# A minibinder for an excisionase family DNA binding protein

Our target is an excisionase family DNA binding protein from Verrucomicrobiaceae.

Target sequence: MPPIRNIEPQNTMEHTEDRLISLAQAGERLSLSKRAIYRLIAKGDLPRPVKVGGATRLYASDITHYLVNLKSARK

Starting minibinder: MSEKEIERIFDEFLEQFEEHWARFQEAAERAPDPEKRKRVEEAFLNYIDNALDEFEEEMARREIEKKQKS

Computed backbone of the complex, before any changes:
Amino acid sequence: MPPIRNIEPQNTMEHTEDRLISLAQAGERLSLSKRAIYRLIAKGDLPRPVKVGGATRLYASDITHYLVNLKSARK
Amino acid sequence: MSEKEIERIFDEFLEQFEEHWARFQEAAERAPDPEKRKRVEEAFLNYIDNALDEFEEEMARREIEKKQKS
Repeated sequence: MPPIRNIEPQNTMEHTEDRLISLAQAGERLSLSKRAIYRLIAKGDLPRPVKVGGATRLYASDITHYLVNLKSARK
Repeated sequence: MSEKEIERIFDEFLEQFEEHWARFQEAAERAPDPEKRKRVEEAFLNYIDNALDEFEEEMARREIEKKQKS
């Protein structure tokens, strides 16, 4: 008998998504060019990326917070 | 070219941005009125755009070097 290991359903937890994404993936998520992503980081509109093993990464939640801020700034 | 190479070049440019960003913040905080603060902000945005141009030129330059080795 397999153990109880596969108790689905995996509620998608809404707590912080601490997933790291590349700057290219950030561009895909926002439908912005790489230059636009670089510019947002340089301006401080997106946070400075973290370095993980020499790779430059953003948190997925950084994109979410950016989108929330955009929606709040709309008239 | 690889994403890791691009990321390393951008990271080098970000280090330069950190110093200039700090000087921008100091200049903006010391601005005596909103008009001077606006001028500081405009100068910083121009610096950012020029730095991004240099970053893109460096990427293009490295791409040419890879083609010569291949």

Every structure and outcome here is a computed prediction, and none comes from a measurement of binding.

## The binder's first helix

We begin with D11E/L14N, and the model predicts impaired binding compared with the starting design. These swaps lengthen an acid and replace a leucine with a polar amide. Neither version settles into a reliable position on the target, so we have no contacts to explain the drop. The start remains our incumbent, the best design so far.

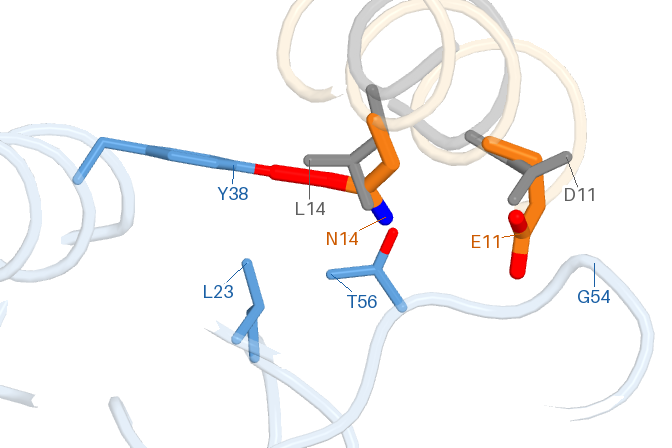
D11E/L14N near target Y38 and T56, with the old binder overlaid on the new pose, old side chains in gray, new ones in orange and target residues in blue. Throughout, dashed lines are the polar contacts of just the one model drawn; the description keeps to bonds found in a majority of the models.

If we introduce D11E/W21Y/E41H, what we see predicted is steady binding. Binder E11 now forms a salt bridge with target K51, and binder Y21 grazes target K43. H41, on the binder's second helix, finds no lasting partner. These contacts bring no clear gain, and we keep the start.

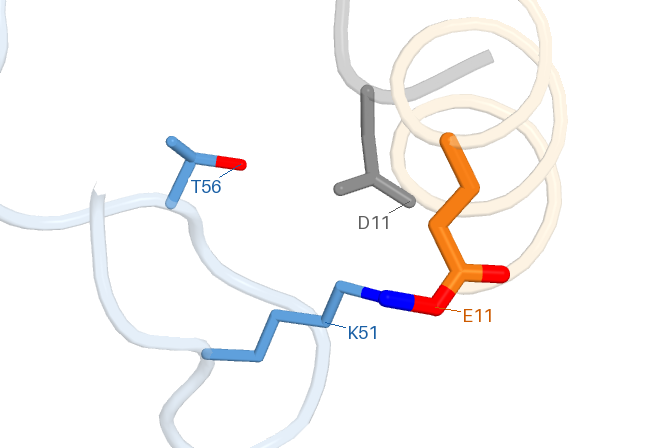
D11E with target K51 and T56.

If E7A/F10Y is tested, it should come out behind the incumbent. It removes a charge from the first helix and adds a hydroxyl to a ring. Again the binder cannot be placed with certainty, so the cause stays open and both swaps are dropped.

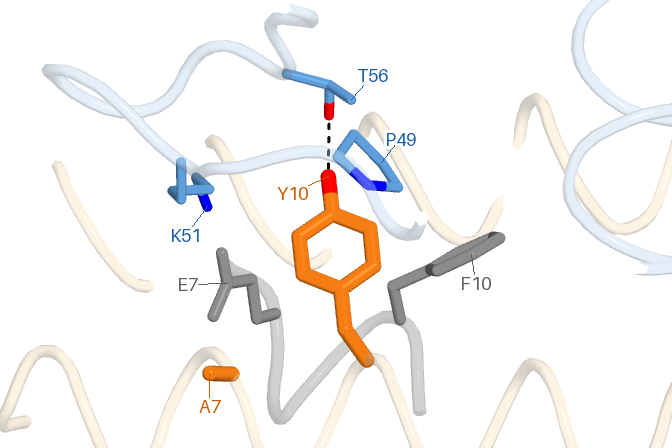
E7A/F10Y near target P49, K51 and T56, with the old binder overlaid on the new pose.

D11E/L14N/E18M is predicted to improve binding, and it becomes the incumbent. Where the start had no dependable pose, binder E11 now lies against target A55, hydrogen bonds to the backbone and side chain of T56, and pairs with R57. Binder N14 hydrogen bonds to target Y38 and touches T56, while binder M18 rests on the target's loop at R48 and P49.

D11E/L14N alone fared worse than the start, so E18M makes the difference in this background. A flexible, nonpolar methionine plausibly suits the proline ring and the arginine's hydrocarbon stem better than glutamate does.

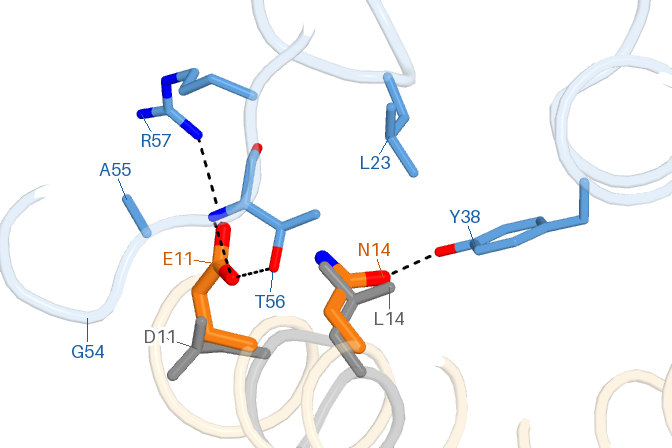
D11E/L14N by target Y38, A55, T56 and R57, with the old binder overlaid on the new pose.

For E11D/D49Q, the model predicts severely impaired binding. In the incumbent, binder E11 reaches target T56 and R57, and binder D49, on the second helix, forms salt bridges with target R35 and R39. Shortening one acid and neutralizing the other leaves no trustworthy pose. Either swap could be responsible, and we keep neither.

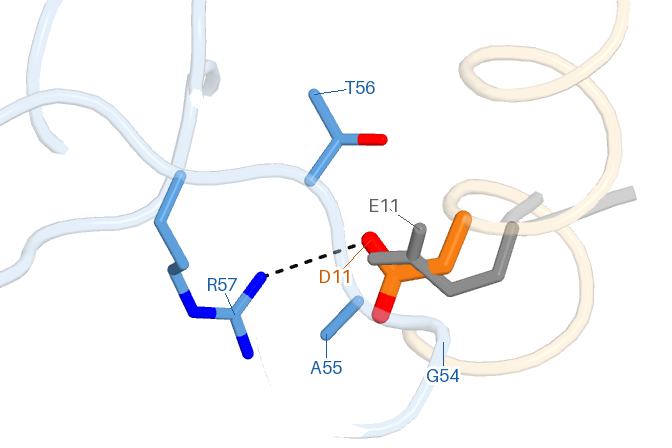
E11D with target G54, A55, T56 and R57.

## Around the target's K34 and Y38

With F10W alone, we expect tighter binding. Binder F10 leans on target K34, whereas W10 covers both K34 and Y38, a turn apart on a target helix. The broader indole ring seems able to span the lysine's stem and the tyrosine's ring. This single swap earns the credit and joins the incumbent.

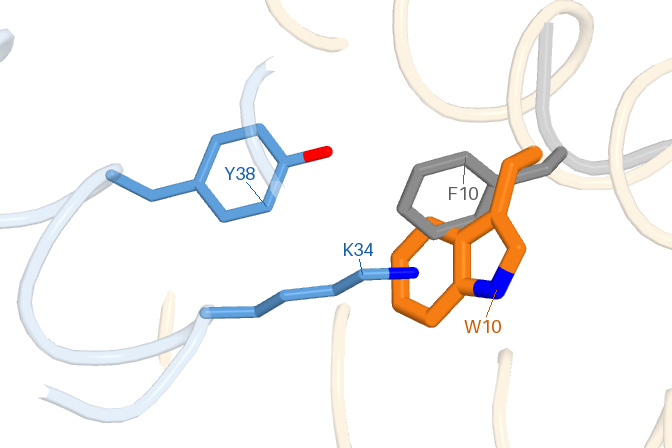
F10W with target K34 and Y38.

Next is E11Q/N14R, which should finish far behind the incumbent. Binder E11 gives up the charge that pairs with target R57, and the compact N14, which fits by target Y38 and T56, becomes long and positive. The predicted pose is no longer reliable. Making the binder more positive beside a basic surface is a plausible cause, though we cannot separate the swaps. Both are discarded.

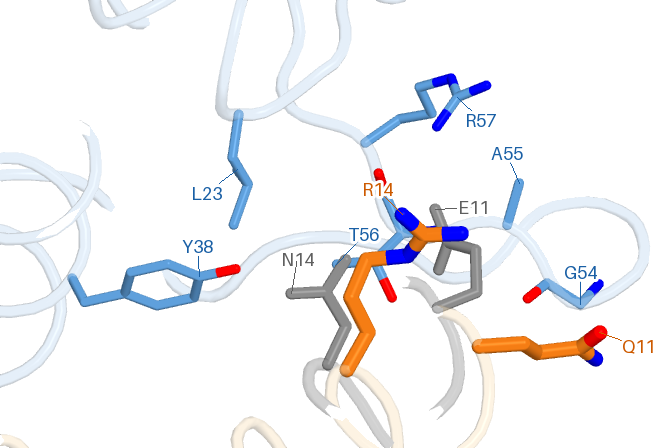
E11Q/N14R by target Y38, T56 and R57, with the variant overlaid on the incumbent's pose.

E11D/F17M/E56R is expected to impair binding a great deal. It shortens the binder acid that reaches target T56 and R57, and removes the binder ring lying against target Y38 and I41. It also turns binder E56, which brushes target R35, into a residue of the same charge as that arginine. Any of these could explain why the model can no longer place the binder. The incumbent stands.

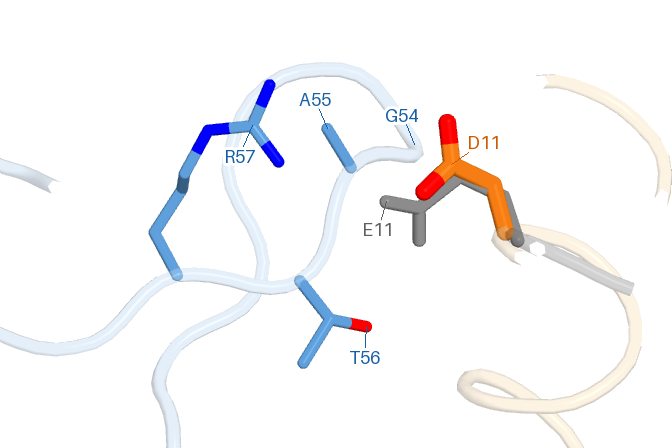
E11D with target G54, A55, T56 and R57.

## Toward the target's K51 and R48

The model's prediction for E15D/K66S is improved binding, and we carry both swaps forward. Binder E15 only skims target K51, but the shorter D15 makes a salt bridge with it, and binder E11 now pairs with that lysine too. Position 66, near the end of the binder's second helix, has no regular contact before or after. Better charge pairing at K51 is the natural reading, although D15 is never tested alone.

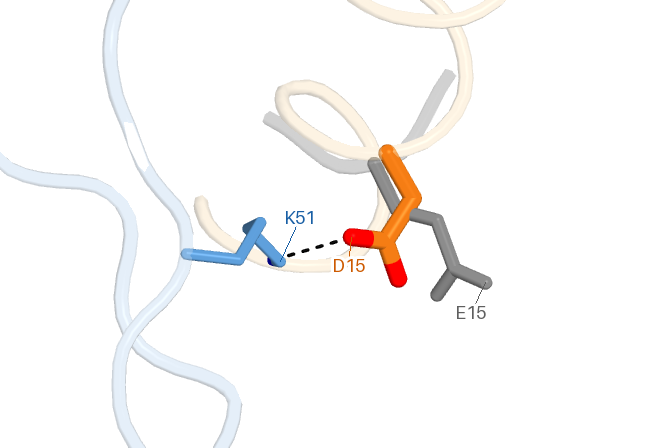
E15D with target K51.

If we now introduce W21Y/E41H, the prediction is tighter binding. Binder W21 rests on target R48, while the smaller Y21 touches both R48 and I41. Binder position 41 goes from no stable contact to a light touch on target A42 and K43. Meanwhile, binder E11 loses its bridge to target K51 and its hydrogen bond to the T56 side chain.

This is our new incumbent. The same pair, together with D11E, made no clear difference to the start, so its value may depend on a binder that is already well seated.

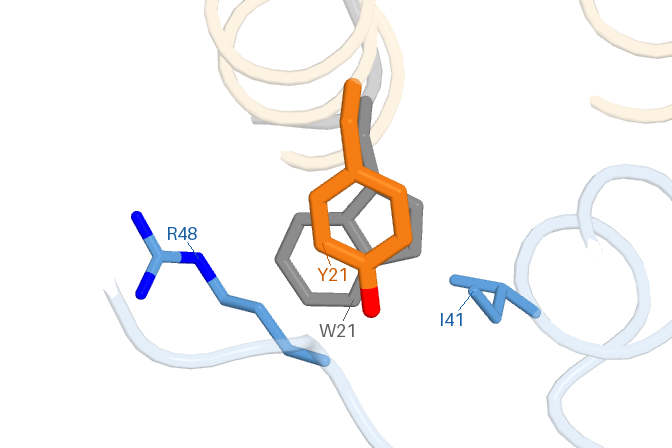
W21Y with target I41 and R48.

## Facing the target's Y38, I41 and A42

Put F13W/F44L to the test, and it should land well behind the incumbent. Binder W13 keeps the phenylalanine's contact with target Y38 and adds a hydrogen bond to it. On the second helix, L44 still touches target A42, and binder Y21 now reaches A42 as well. However, binder W10 loses hold of Y38. The larger ring may crowd its neighbor, or leucine may support the interface less well, but the contacts hardly explain so large a fall. We keep both phenylalanines.

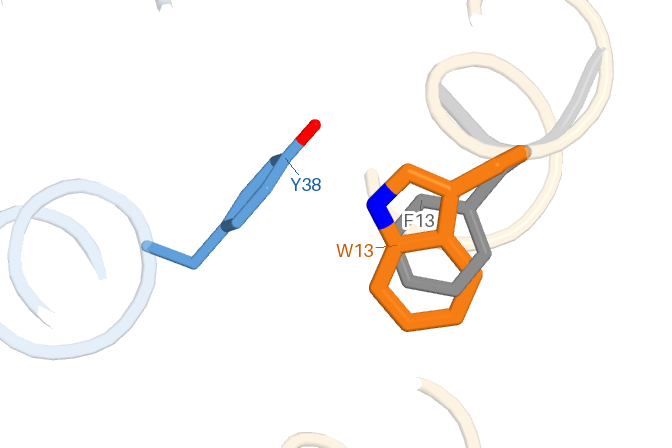
F13W with target Y38.

F17L, on its own, is predicted to weaken binding sharply. Binder F17 spans target Y38 and I41, whereas leucine reaches only Y38, and nearby binder M18 slips off target R48. Binder E11 regains its bonds to target K51 and T56, but that does not compensate. We can infer that this spot needs the reach and flat face of the ring, and that being hydrophobic is not enough. F17 stays.

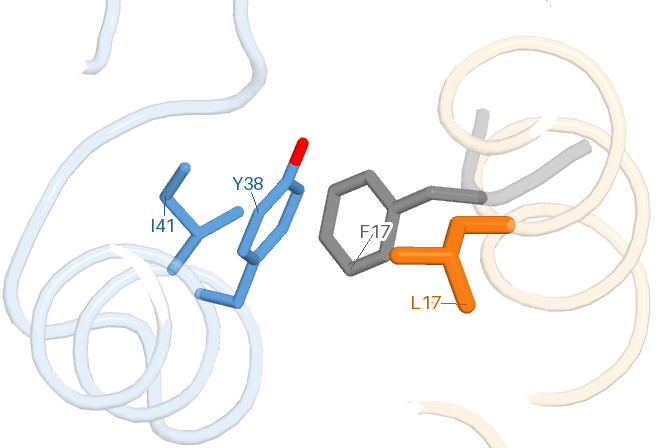
F17L with target Y38 and I41.

For F13Q/D53E, the model predicts heavily impaired binding. Binder Q13 touches target K34 as well as Y38, and binder W10 picks up target A24. On the second helix, though, the salt bridge from D53 to target R35 disappears with E53, as does the hydrogen bond from binder D49's backbone to R35. The cost may lie in trading a ring for an amide, in misplacing an acid, or in both. We reject the pair.

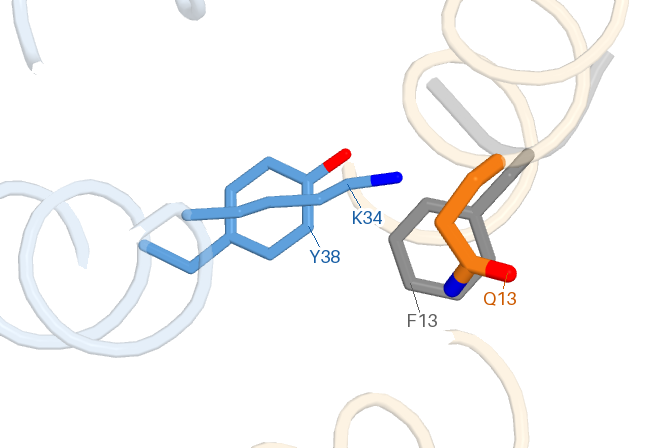
F13Q with target K34 and Y38.

Introduce F17M/D49Q, and we expect much looser binding. Binder M17 holds neither target Y38 nor I41, and neutral Q49 keeps none of the aspartate's bonds to target R35 and R39. The losses spread, with binder E11 leaving target R57 and binder Y21 leaving target I41. This fits a need for the ring at 17 and the charge at 49, without telling us how much each matters. The incumbent is unchanged.

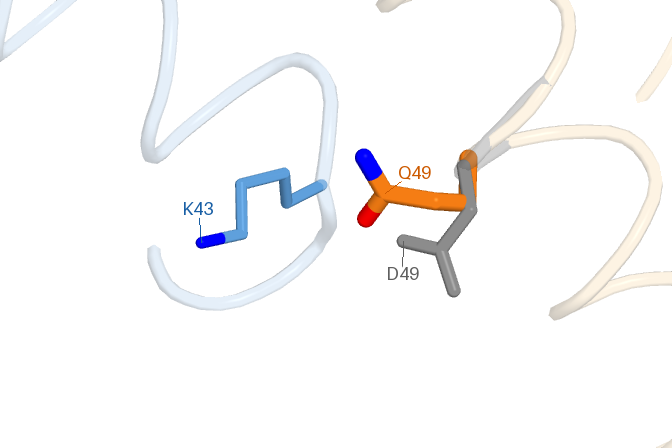
D49Q near target K43, with the old binder overlaid on the new pose.

D15W/F17I should come out a long way behind the incumbent. A bulky, neutral ring replaces the binder acid paired with target K51, and a branched aliphatic side chain replaces the ring over target Y38 and I41. No dependable pose remains. This agrees with F17L, although the tryptophan could also contribute, and neither swap is kept.

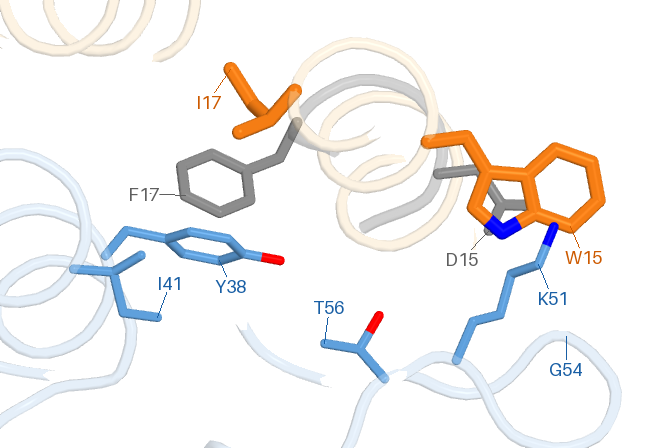
D15W/F17I with target Y38, I41 and K51.

## The binder's amino-terminal end

I6E/I9L is predicted to improve binding, and we keep it. Neither position makes lasting contact with the target before or after. Elsewhere, binder E11 recovers its bridge to target K51 and its hydrogen bond to the T56 side chain, but releases R57. Binder N14 settles against target Y38, and binder D49 lets go of target R35.

These shifts do not clearly explain the gain. Glutamate and leucine both favor helices more than isoleucine does, and extra negative charge may suit this basic site, so the effect could be indirect.

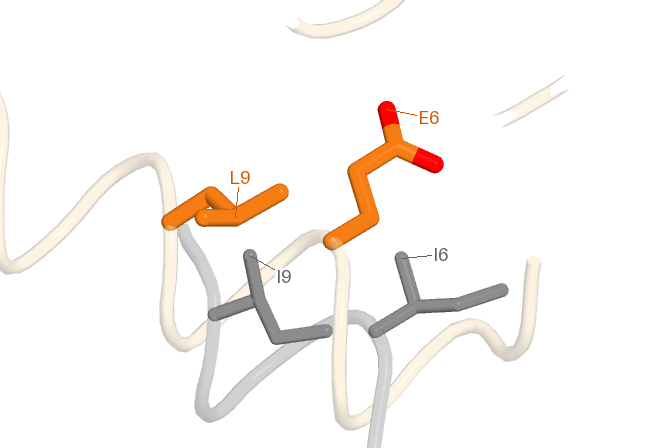
I6E/I9L, with no target residue close enough to be drawn.

## What the predictions favor

That last design is the best overall. It has a confidently modelled interface and is predicted to bind far better than the start. It carries I6E/I9L/F10W/D11E/L14N/E15D/E18M/W21Y/E41H/K66S.

Final minibinder: MSEKEEERLWEEFNDQFMEHYARFQEAAERAPDPEKRKRVHEAFLNYIDNALDEFEEEMARREIESKQKS

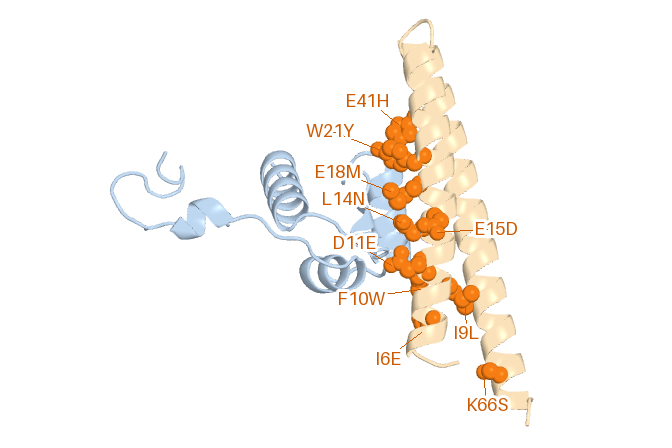
The whole final complex, with the target in pale blue, the binder in pale orange and side chains that differ from the start as orange spheres.

At the center, the predictions favor aromatic cover for the target's helix, with binder W10 over target K34 and Y38, F13 against Y38, F17 across Y38 and I41, and Y21 between I41 and R48. Beside these, binder M18 supplies a flexible, nonpolar contact with target R48 and P49. The choices at 10, 17 and 18 have the most direct support, since each is isolated by a comparison.

From the binder's second helix, hydrophobic F44, L45 and I48 gather around target A42, and L52 meets target R35 and Y38. Binder H41 hydrogen bonds to the backbone of target A42 and rests against K43.

Around that center, the predictions favor well-placed polar groups. Binder E11 and D15 pair with target K51, E11 also hydrogen bonds to target T56, and the small amide of N14 links target T56 and Y38. Binder D49 pairs with target R39, while D53 and E56 pair with target R35.

Above all, the predictions argue against replacing binder F17 with an aliphatic side chain. With less certainty, because the swaps come in combination, they also disfavor replacing F13 or F44, shortening E11, lengthening D53, removing the charge at 11, 15 or 49, and putting arginine at 14 or 56. This target appears to want rings that fit its helix, bordered by acids of the length needed to reach its lysines and arginines.